# Design review of a helical minibinder against a sordariomyceta protein

The site on D67c9873-148d-4e96-a617-e37e28981b5f-CDS, a protein from sordariomyceta, poses a mixed chemical problem. Its helices expose valine, leucine and methionine beside a cluster of acidic residues, an arginine and a loop rich in hydroxyl groups. A binder has to cover the nonpolar surface while accommodating the polar groups around it.

Target sequence: MSNKITNARIAELQRLMDRKDELRTTIQEKQDAMQRIVDTMNEEAQTLTSSSAKAVMAARGKVSSTLSYQDEVDSYEIAIARLEELYAEVEAELKGLQELMEPQDST

Starting binder, 68 residues: SAELRRQLREKREERREVLNEILRVIDYIEEQEEKGNEEGVKEGEKRADELFEEALELQNQKMELYNQ

This is the structural model for those sequences.
Amino acid sequence: MSNKITNARIAELQRLMDRKDELRTTIQEKQDAMQRIVDTMNEEAQTLTSSSAKAVMAARGKVSSTLSYQDEVDSYEIAIARLEELYAEVEAELKGLQELMEPQDST
Amino acid sequence: SAELRRQLREKREERREVLNEILRVIDYIEEQEEKGNEEGVKEGEKRADELFEEALELQNQKMELYNQ
Repeated sequence: MSNKITNARIAELQRLMDRKDELRTTIQEKQDAMQRIVDTMNEEAQTLTSSSAKAVMAARGKVSSTLSYQDEVDSYEIAIARLEELYAEVEAELKGLQELMEPQDST
Repeated sequence: SAELRRQLREKREERREVLNEILRVIDYIEEQEEKGNEEGVKEGEKRADELFEEALELQNQKMELYNQ
């Protein structure tokens, strides 16, 4: 009984650690993807200059695509924030389980 | 951090508003061209230049926040 409970808790610790690593990897992947979009917007901002009606009207496509890029960034930020909340929950679960498995102080 | 993320969101929202105004100015310029109103076209060009500068400044401010 006691060895089975301890082994189950060790397995749960490992599962939570693996889950935390998966979340960290997913967060990093989304941050990297978002950064590429931000970099693209920076490059386009360097080219969004105009001193004539023809150039301003030709810029419509770039302005519209920049608005779409900003919507994508907002979506990434929402997803990352939710993933960071999940990460914090897993960390709290890990701490709670680790405290249950620690020997009590002699006092 | 939640505060940095909030500041970035605010800058993106400000830039979005400027970009939408640029689209409205482009529509205005097109209408003035169809009417043959050269003064309206030049007014629209001046407004668009101001908005492009504002959008660039907002993007630069966003990049400063990202680099924190």

The binder's first helix runs along the target from V56 to E84, while its second faces the stretch from V38 to V56. All structures and outcomes here are computed predictions, and none has been checked by experiment. Each step is compared with the working design, the best one up to that point.

1. A55S, in the binder's second helix, gives a predicted gain and enters the working design. Neither alanine nor serine holds a lasting contact with the target. Elsewhere, binder F52 reaches target T49 and binder R15 loses its hydrogen bond to target Q70. The contacts offer no clear explanation for the gain.

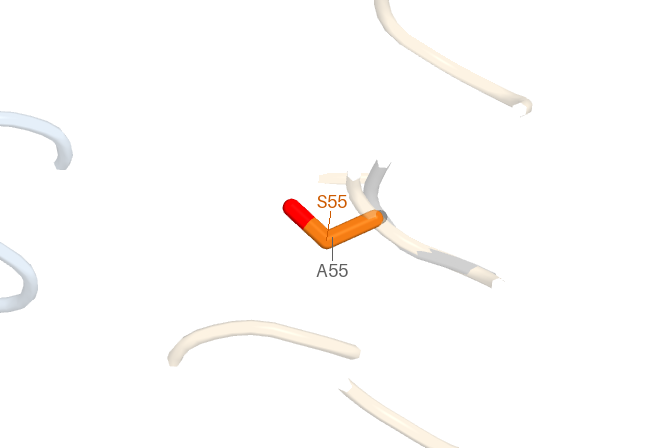
A55S is shown with the old side chain in gray and the new one in orange; target residues, blue in these close-ups, are too distant to appear. In every panel, a dashed line is a polar contact in that particular model; some don't hold up in repeat predictions, and the text doesn't count them.

2. R16L and I26L together are predicted to diminish binding sharply, and both are dropped. Binder R16 lies against target L67 and forms salt bridges with D71 and D74, while binder I26 covers target V56, M57 and R60. The variant cannot be placed reliably on the target, so its contacts are unknown and neither substitution can be singled out.

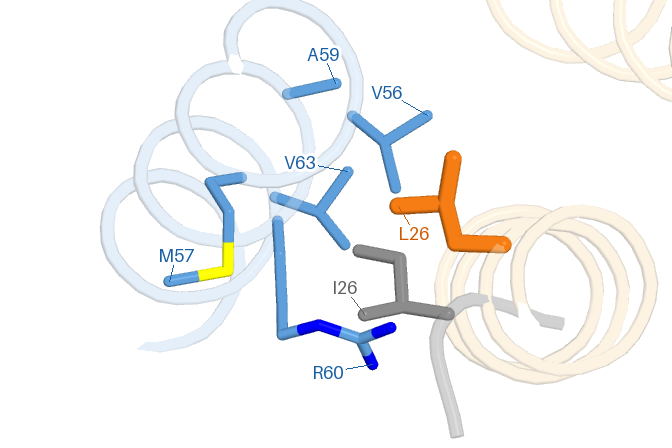
I26L is shown with target V56, M57, A59, R60 and V63.

3. I22N is expected to reduce affinity greatly and is set aside. The binder's isoleucine only grazes target V63, yet with asparagine no dependable bound arrangement emerges. Asparagine is polar and a poor helix former, so it may unsettle the binder's own structure near the nonpolar face.

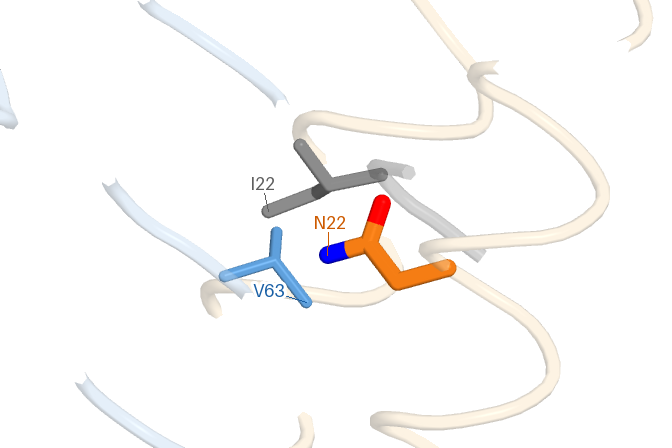
I22N is shown with target V63.

4. E45I and K62M together bring a large predicted gain, and both join the working design. Binder I45 stays against target S52 and A53, giving up the glutamate's hydrogen bond to the A53 backbone. Binder K62 brushes target M41 and Q70, whereas M62 brushes only Q70. Binder D49 gains a hydrogen bond to target S50, and binder Q59 meets target M41. Removing charges from the interface's edge may make it easier to bury, but the credit cannot be divided between the substitutions.

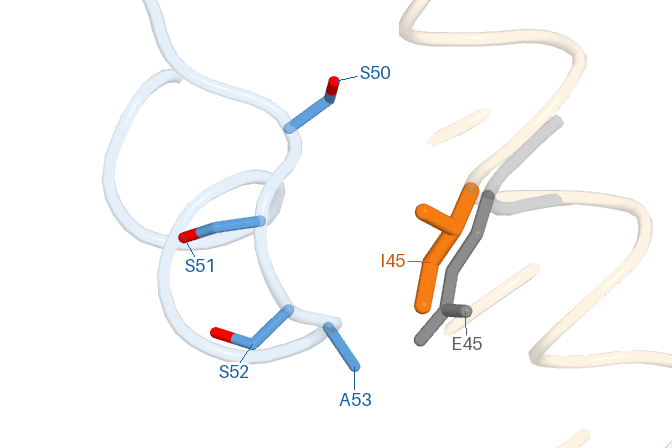
E45I is shown with target S50, S51, S52 and A53.

5. N20Y is predicted to be tolerated, without benefit, so the binder keeps N20. Both side chains rest against target L67, and binder R15 slips away from target Q70. The ring finds no additional partner, which suggests that extra bulk has little to offer here.

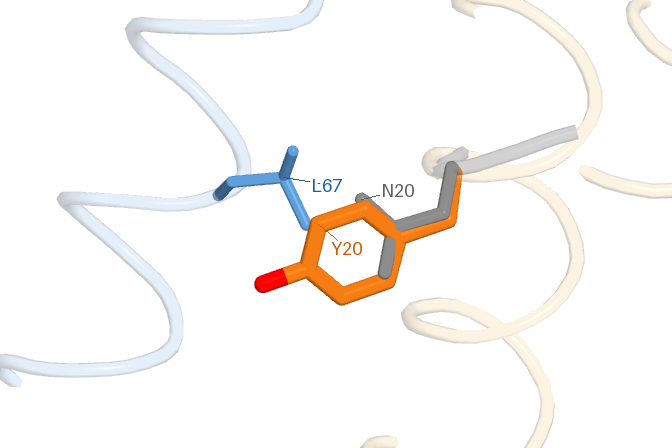
N20Y is shown with target L67.

6. F52W is predicted to be damaging and is not kept. The binder's phenylalanine sits against target L48, T49, S50 and V56. Tryptophan retains L48 but trades the others for Q46, T47 and V63, hydrogen bonding to the Q46 backbone. Binder Q59 and M63 also lose target M41 and V38, respectively. The larger ring probably shifts the second helix at a cost that new hydrogen bonds do not repay.

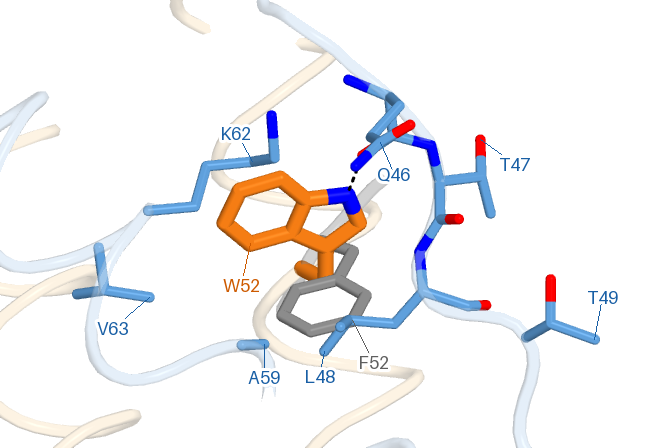
F52W is shown with target Q46, T47, L48, T49, A59, K62 and V63.

7. L8A leaves predicted affinity essentially unchanged and is not adopted. Neither residue engages the target consistently, which fits a position outside the interface. The binder's far end makes new contacts, M62 with target V38 and Y66 with target M34 and E77, but they bring no evident advantage.

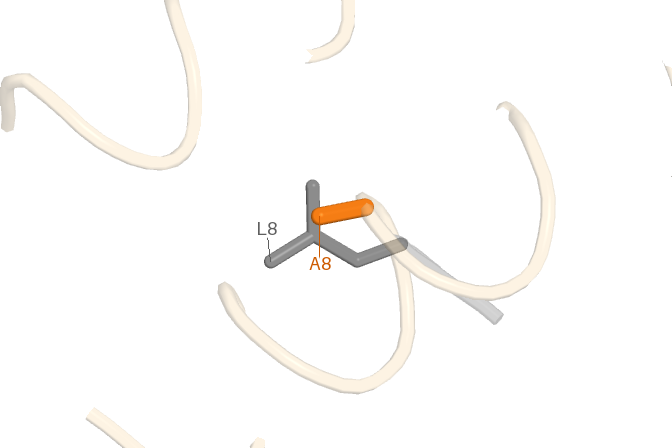
L8A is shown, with no target residue near enough to draw.

8. R12Y results in a predicted loss, and the arginine stays. Binder R12 lies along target Q70 and V73 and forms salt bridges with D74 and E77. Tyrosine preserves the Q70 and V73 contacts, including a backbone hydrogen bond with Q70, and adds target M41. It cannot form the salt bridges, however, so positive charge is probably what this position needs.

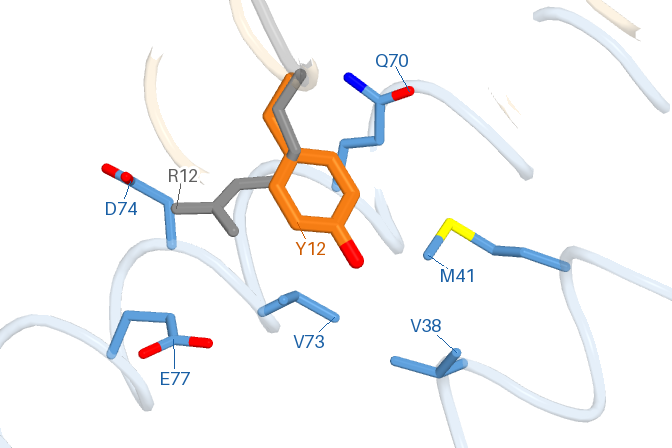
R12Y is shown with target V38, M41, Q70, V73, D74 and E77.

9. I22F is expected to reduce affinity and is discarded. Where the binder's isoleucine just reaches target V63, phenylalanine presses against V56, A59 and V63. Meanwhile binder I29 loses target V56, and binder D49 loses its hydrogen bond to target S50. The ring may crowd the interface. Taken with asparagine, this suggests that position 22 suits a nonpolar side chain of moderate size.

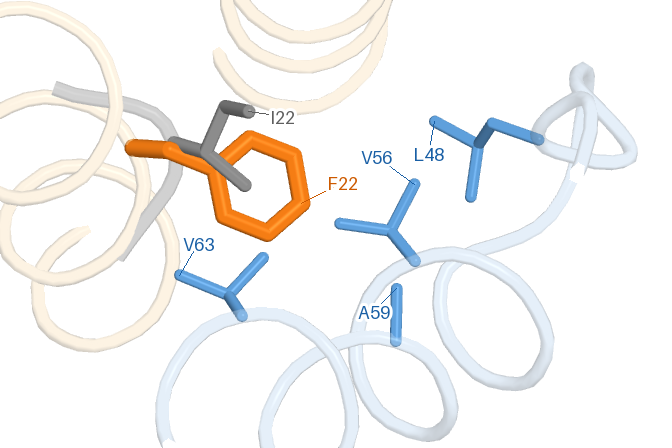
I22F is shown with target L48, V56, A59 and V63.

10. D27E makes no appreciable difference to predicted binding, so D27 remains. The binder's aspartate forms a salt bridge with target R60, which the longer glutamate only skims. That bridge appears dispensable, perhaps because binder E30 also pairs with R60.

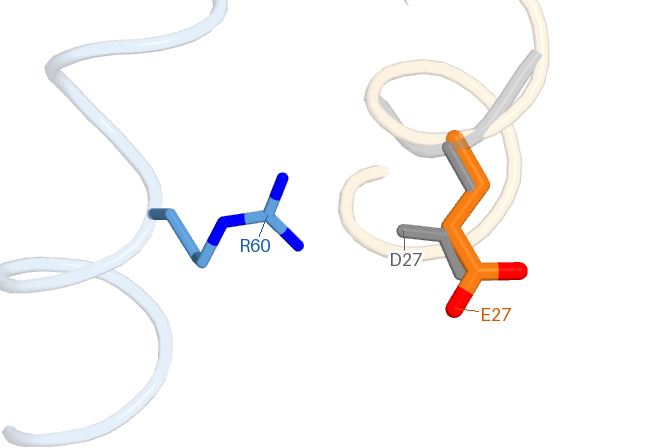
D27E is shown with target R60.

11. L19V is predicted to diminish binding and is not retained. Like the binder's leucine, valine meets target V63, T66 and L67, but binder R12 and R15 lose their close fit against target Q70. Being shorter and branched next to the backbone, valine probably fills this central spot less well and supports the helix less.

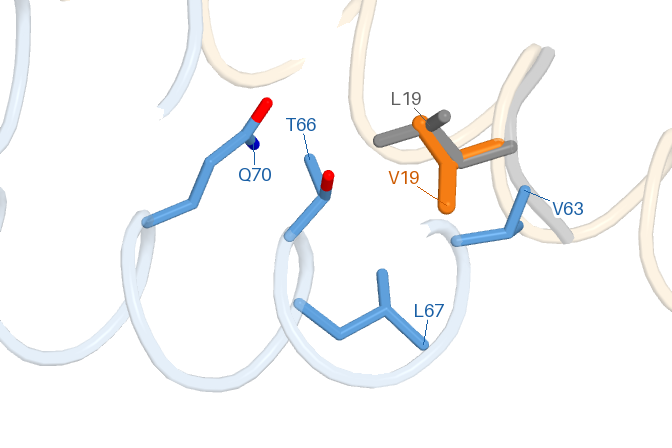
L19V is shown with target V63, T66, L67 and Q70.

12. E33L is predicted to be neutral, and the working design is unchanged. The binder's glutamate makes glancing contact with target A53 and M57, while leucine settles against M57. A nonpolar partner suits methionine, but this peripheral contact may be too exposed to matter.

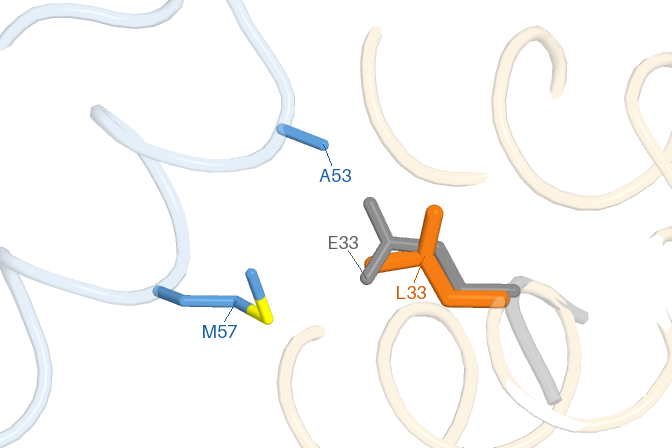
E33L is shown with target A53 and M57.

13. E13D combined with N20Y is expected to leave affinity about the same, and neither is carried forward. Binder E13 has no persistent target partner, whereas D13 sits near the like charge of target D74. Binder Y20 again rests on target L67. Since N20Y alone is also predicted to be neutral, any repulsion from D13 appears minor.

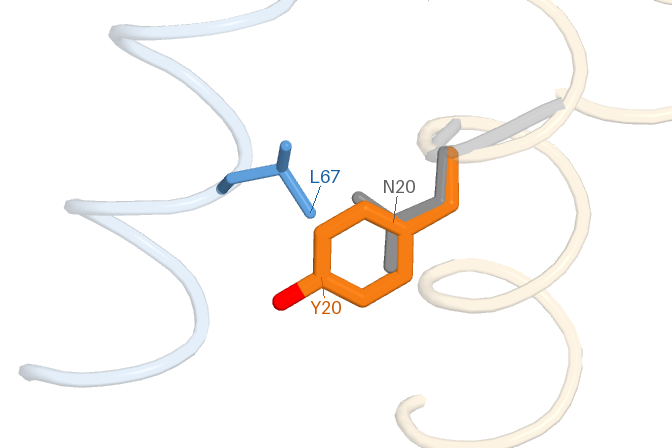
N20Y is shown with target L67.

14. R15Q and L56Y together produce a large predicted loss, and both are rejected. Binder R15 leans on target Q70, and glutamine makes a hydrogen bond to it instead. Binder Y56 contacts target A45, as leucine does, and binder R12 loses its close fit against Q70. Less positive charge near the acidic cluster, or a bulky ring opposite a small alanine, could be responsible, but these modest contact changes do not account for the size of the loss.

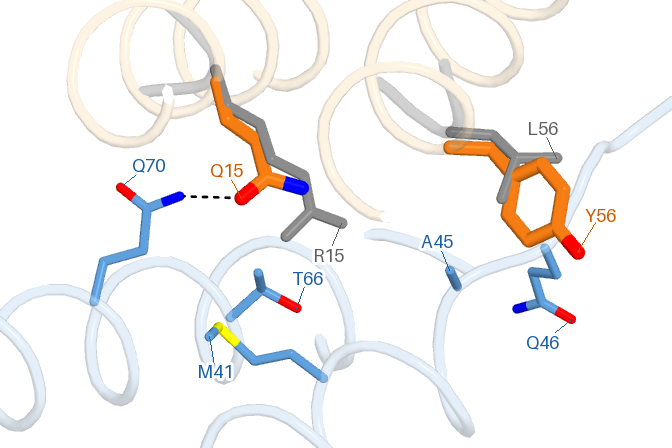
R15Q and L56Y are shown with target M41, A45, Q46, T66 and Q70.

15. I26L with I29V is predicted to be damaging, so both isoleucines stay. Binder L26 still covers target V56, M57 and R60, but the shorter V29 keeps only M57 and releases V56. Binder A48 also loses target V56, and binder I45 loses target S52. Thinner coverage around V56 is a plausible cause, although neither substitution is isolated.

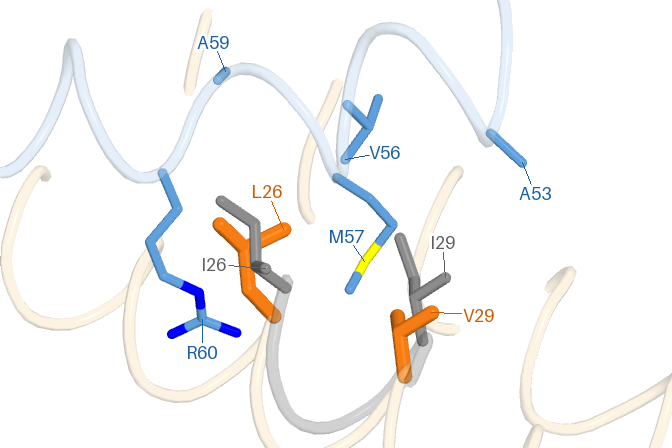
I26L and I29V are shown with target A53, V56, M57, A59 and R60.

16. L19K is expected to reduce affinity severely and is dropped. The binder's lysine spans the same target residues as leucine, V63, T66 and L67, and adds a hydrogen bond to T66. Binder Q59 and M63 lose target M41 and V38, respectively. Burying a charge without an acidic partner probably costs far more than the bond returns. Together with valine, this points to a need for both leucine's shape and its nonpolar character.

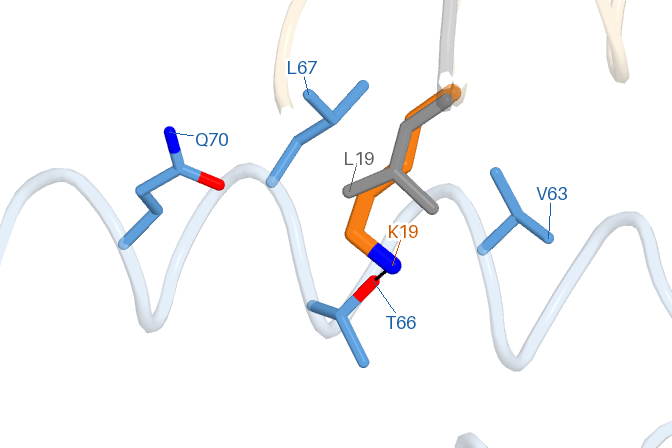
L19K is shown with target V63, T66, L67 and Q70.

17. R16A is predicted to be tolerated but offers no gain, so R16 is kept. Alanine gives up the binder's salt bridges to target D71 and D74 and only lightly meets L67 and Q70. Those bridges may be too exposed to water to contribute much. Their removal alone is therefore unlikely to explain the predicted loss in step 2.

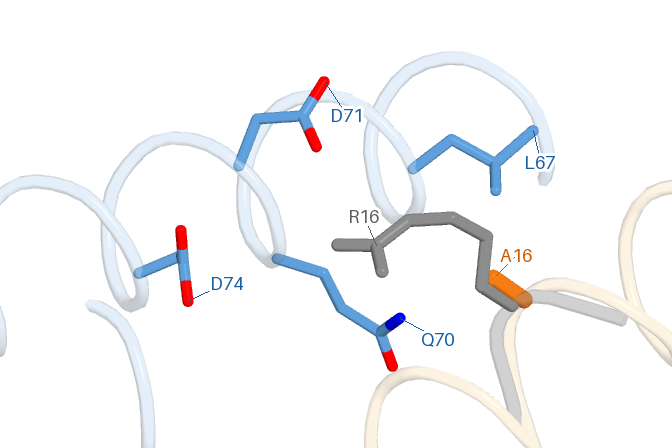
R16A is shown with target L67, Q70, D71 and D74.

18. I26G has little effect on predicted affinity and is not taken up. The binder's glycine retains only faint contact with target V56, M57 and R60, while binder I29 gains target A53 and binder F52 loses target V56. The contacts do not explain why removing a whole side chain is tolerated. Bulk at position 26 appears unnecessary, so the predicted losses involving leucine may reflect its shape or the accompanying substitutions.

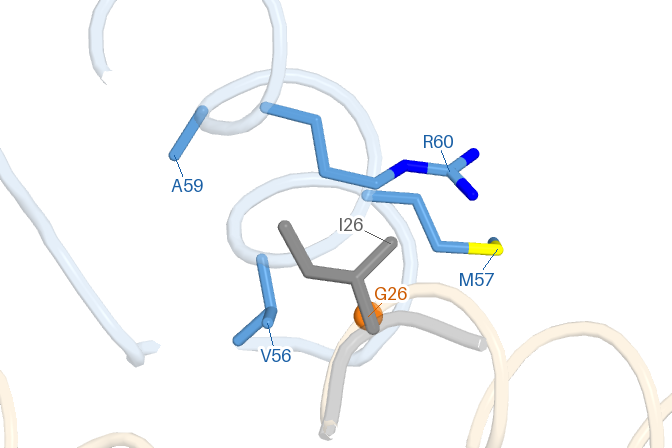
I26G is shown with target V56, M57, A59 and R60.

The best design overall is the one from step 4, carrying A55S, E45I and K62M. It represents a large predicted gain over the start, and its interface is modelled with confidence.

Final binder sequence: SAELRRQLREKREERREVLNEILRVIDYIEEQEEKGNEEGVKEGIKRADELFEESLELQNQMMELYNQ

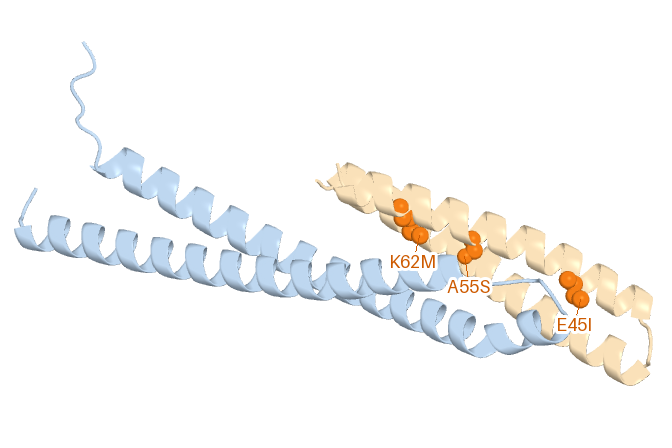
The final complex is shown with the target in pale blue, the binder in pale orange and the side chains that differ from the start as orange spheres.

For this target, the predictions favor a closely fitted nonpolar center with a positive charge facing the acidic cluster. On the binder's first helix, that means leucine at 19 against target V63, T66 and L67, a medium-sized nonpolar residue such as isoleucine at 22, and arginine at 12 opposite target D74 and E77. On the second helix, they favor phenylalanine at 52 beside the target's L48 loop, I45 and M62 as a pair, and serine at 55 for reasons that remain unclear. Binder R15, I29 and L56 are worth preserving, though the evidence for each comes from paired substitutions.

Binder positions 8, 13, 16, 20, 27 and 33 appear permissive for the substitutions tried. Position 26 accepts glycine, but both variants with leucine there give predicted losses. The predictions weigh against charge or a shorter side chain at binder position 19, asparagine or an aromatic ring at 22, tyrosine at 12 and a larger ring at 52. They favor preserving the central fit over adding hydrogen bonds or nonpolar contacts that disturb it.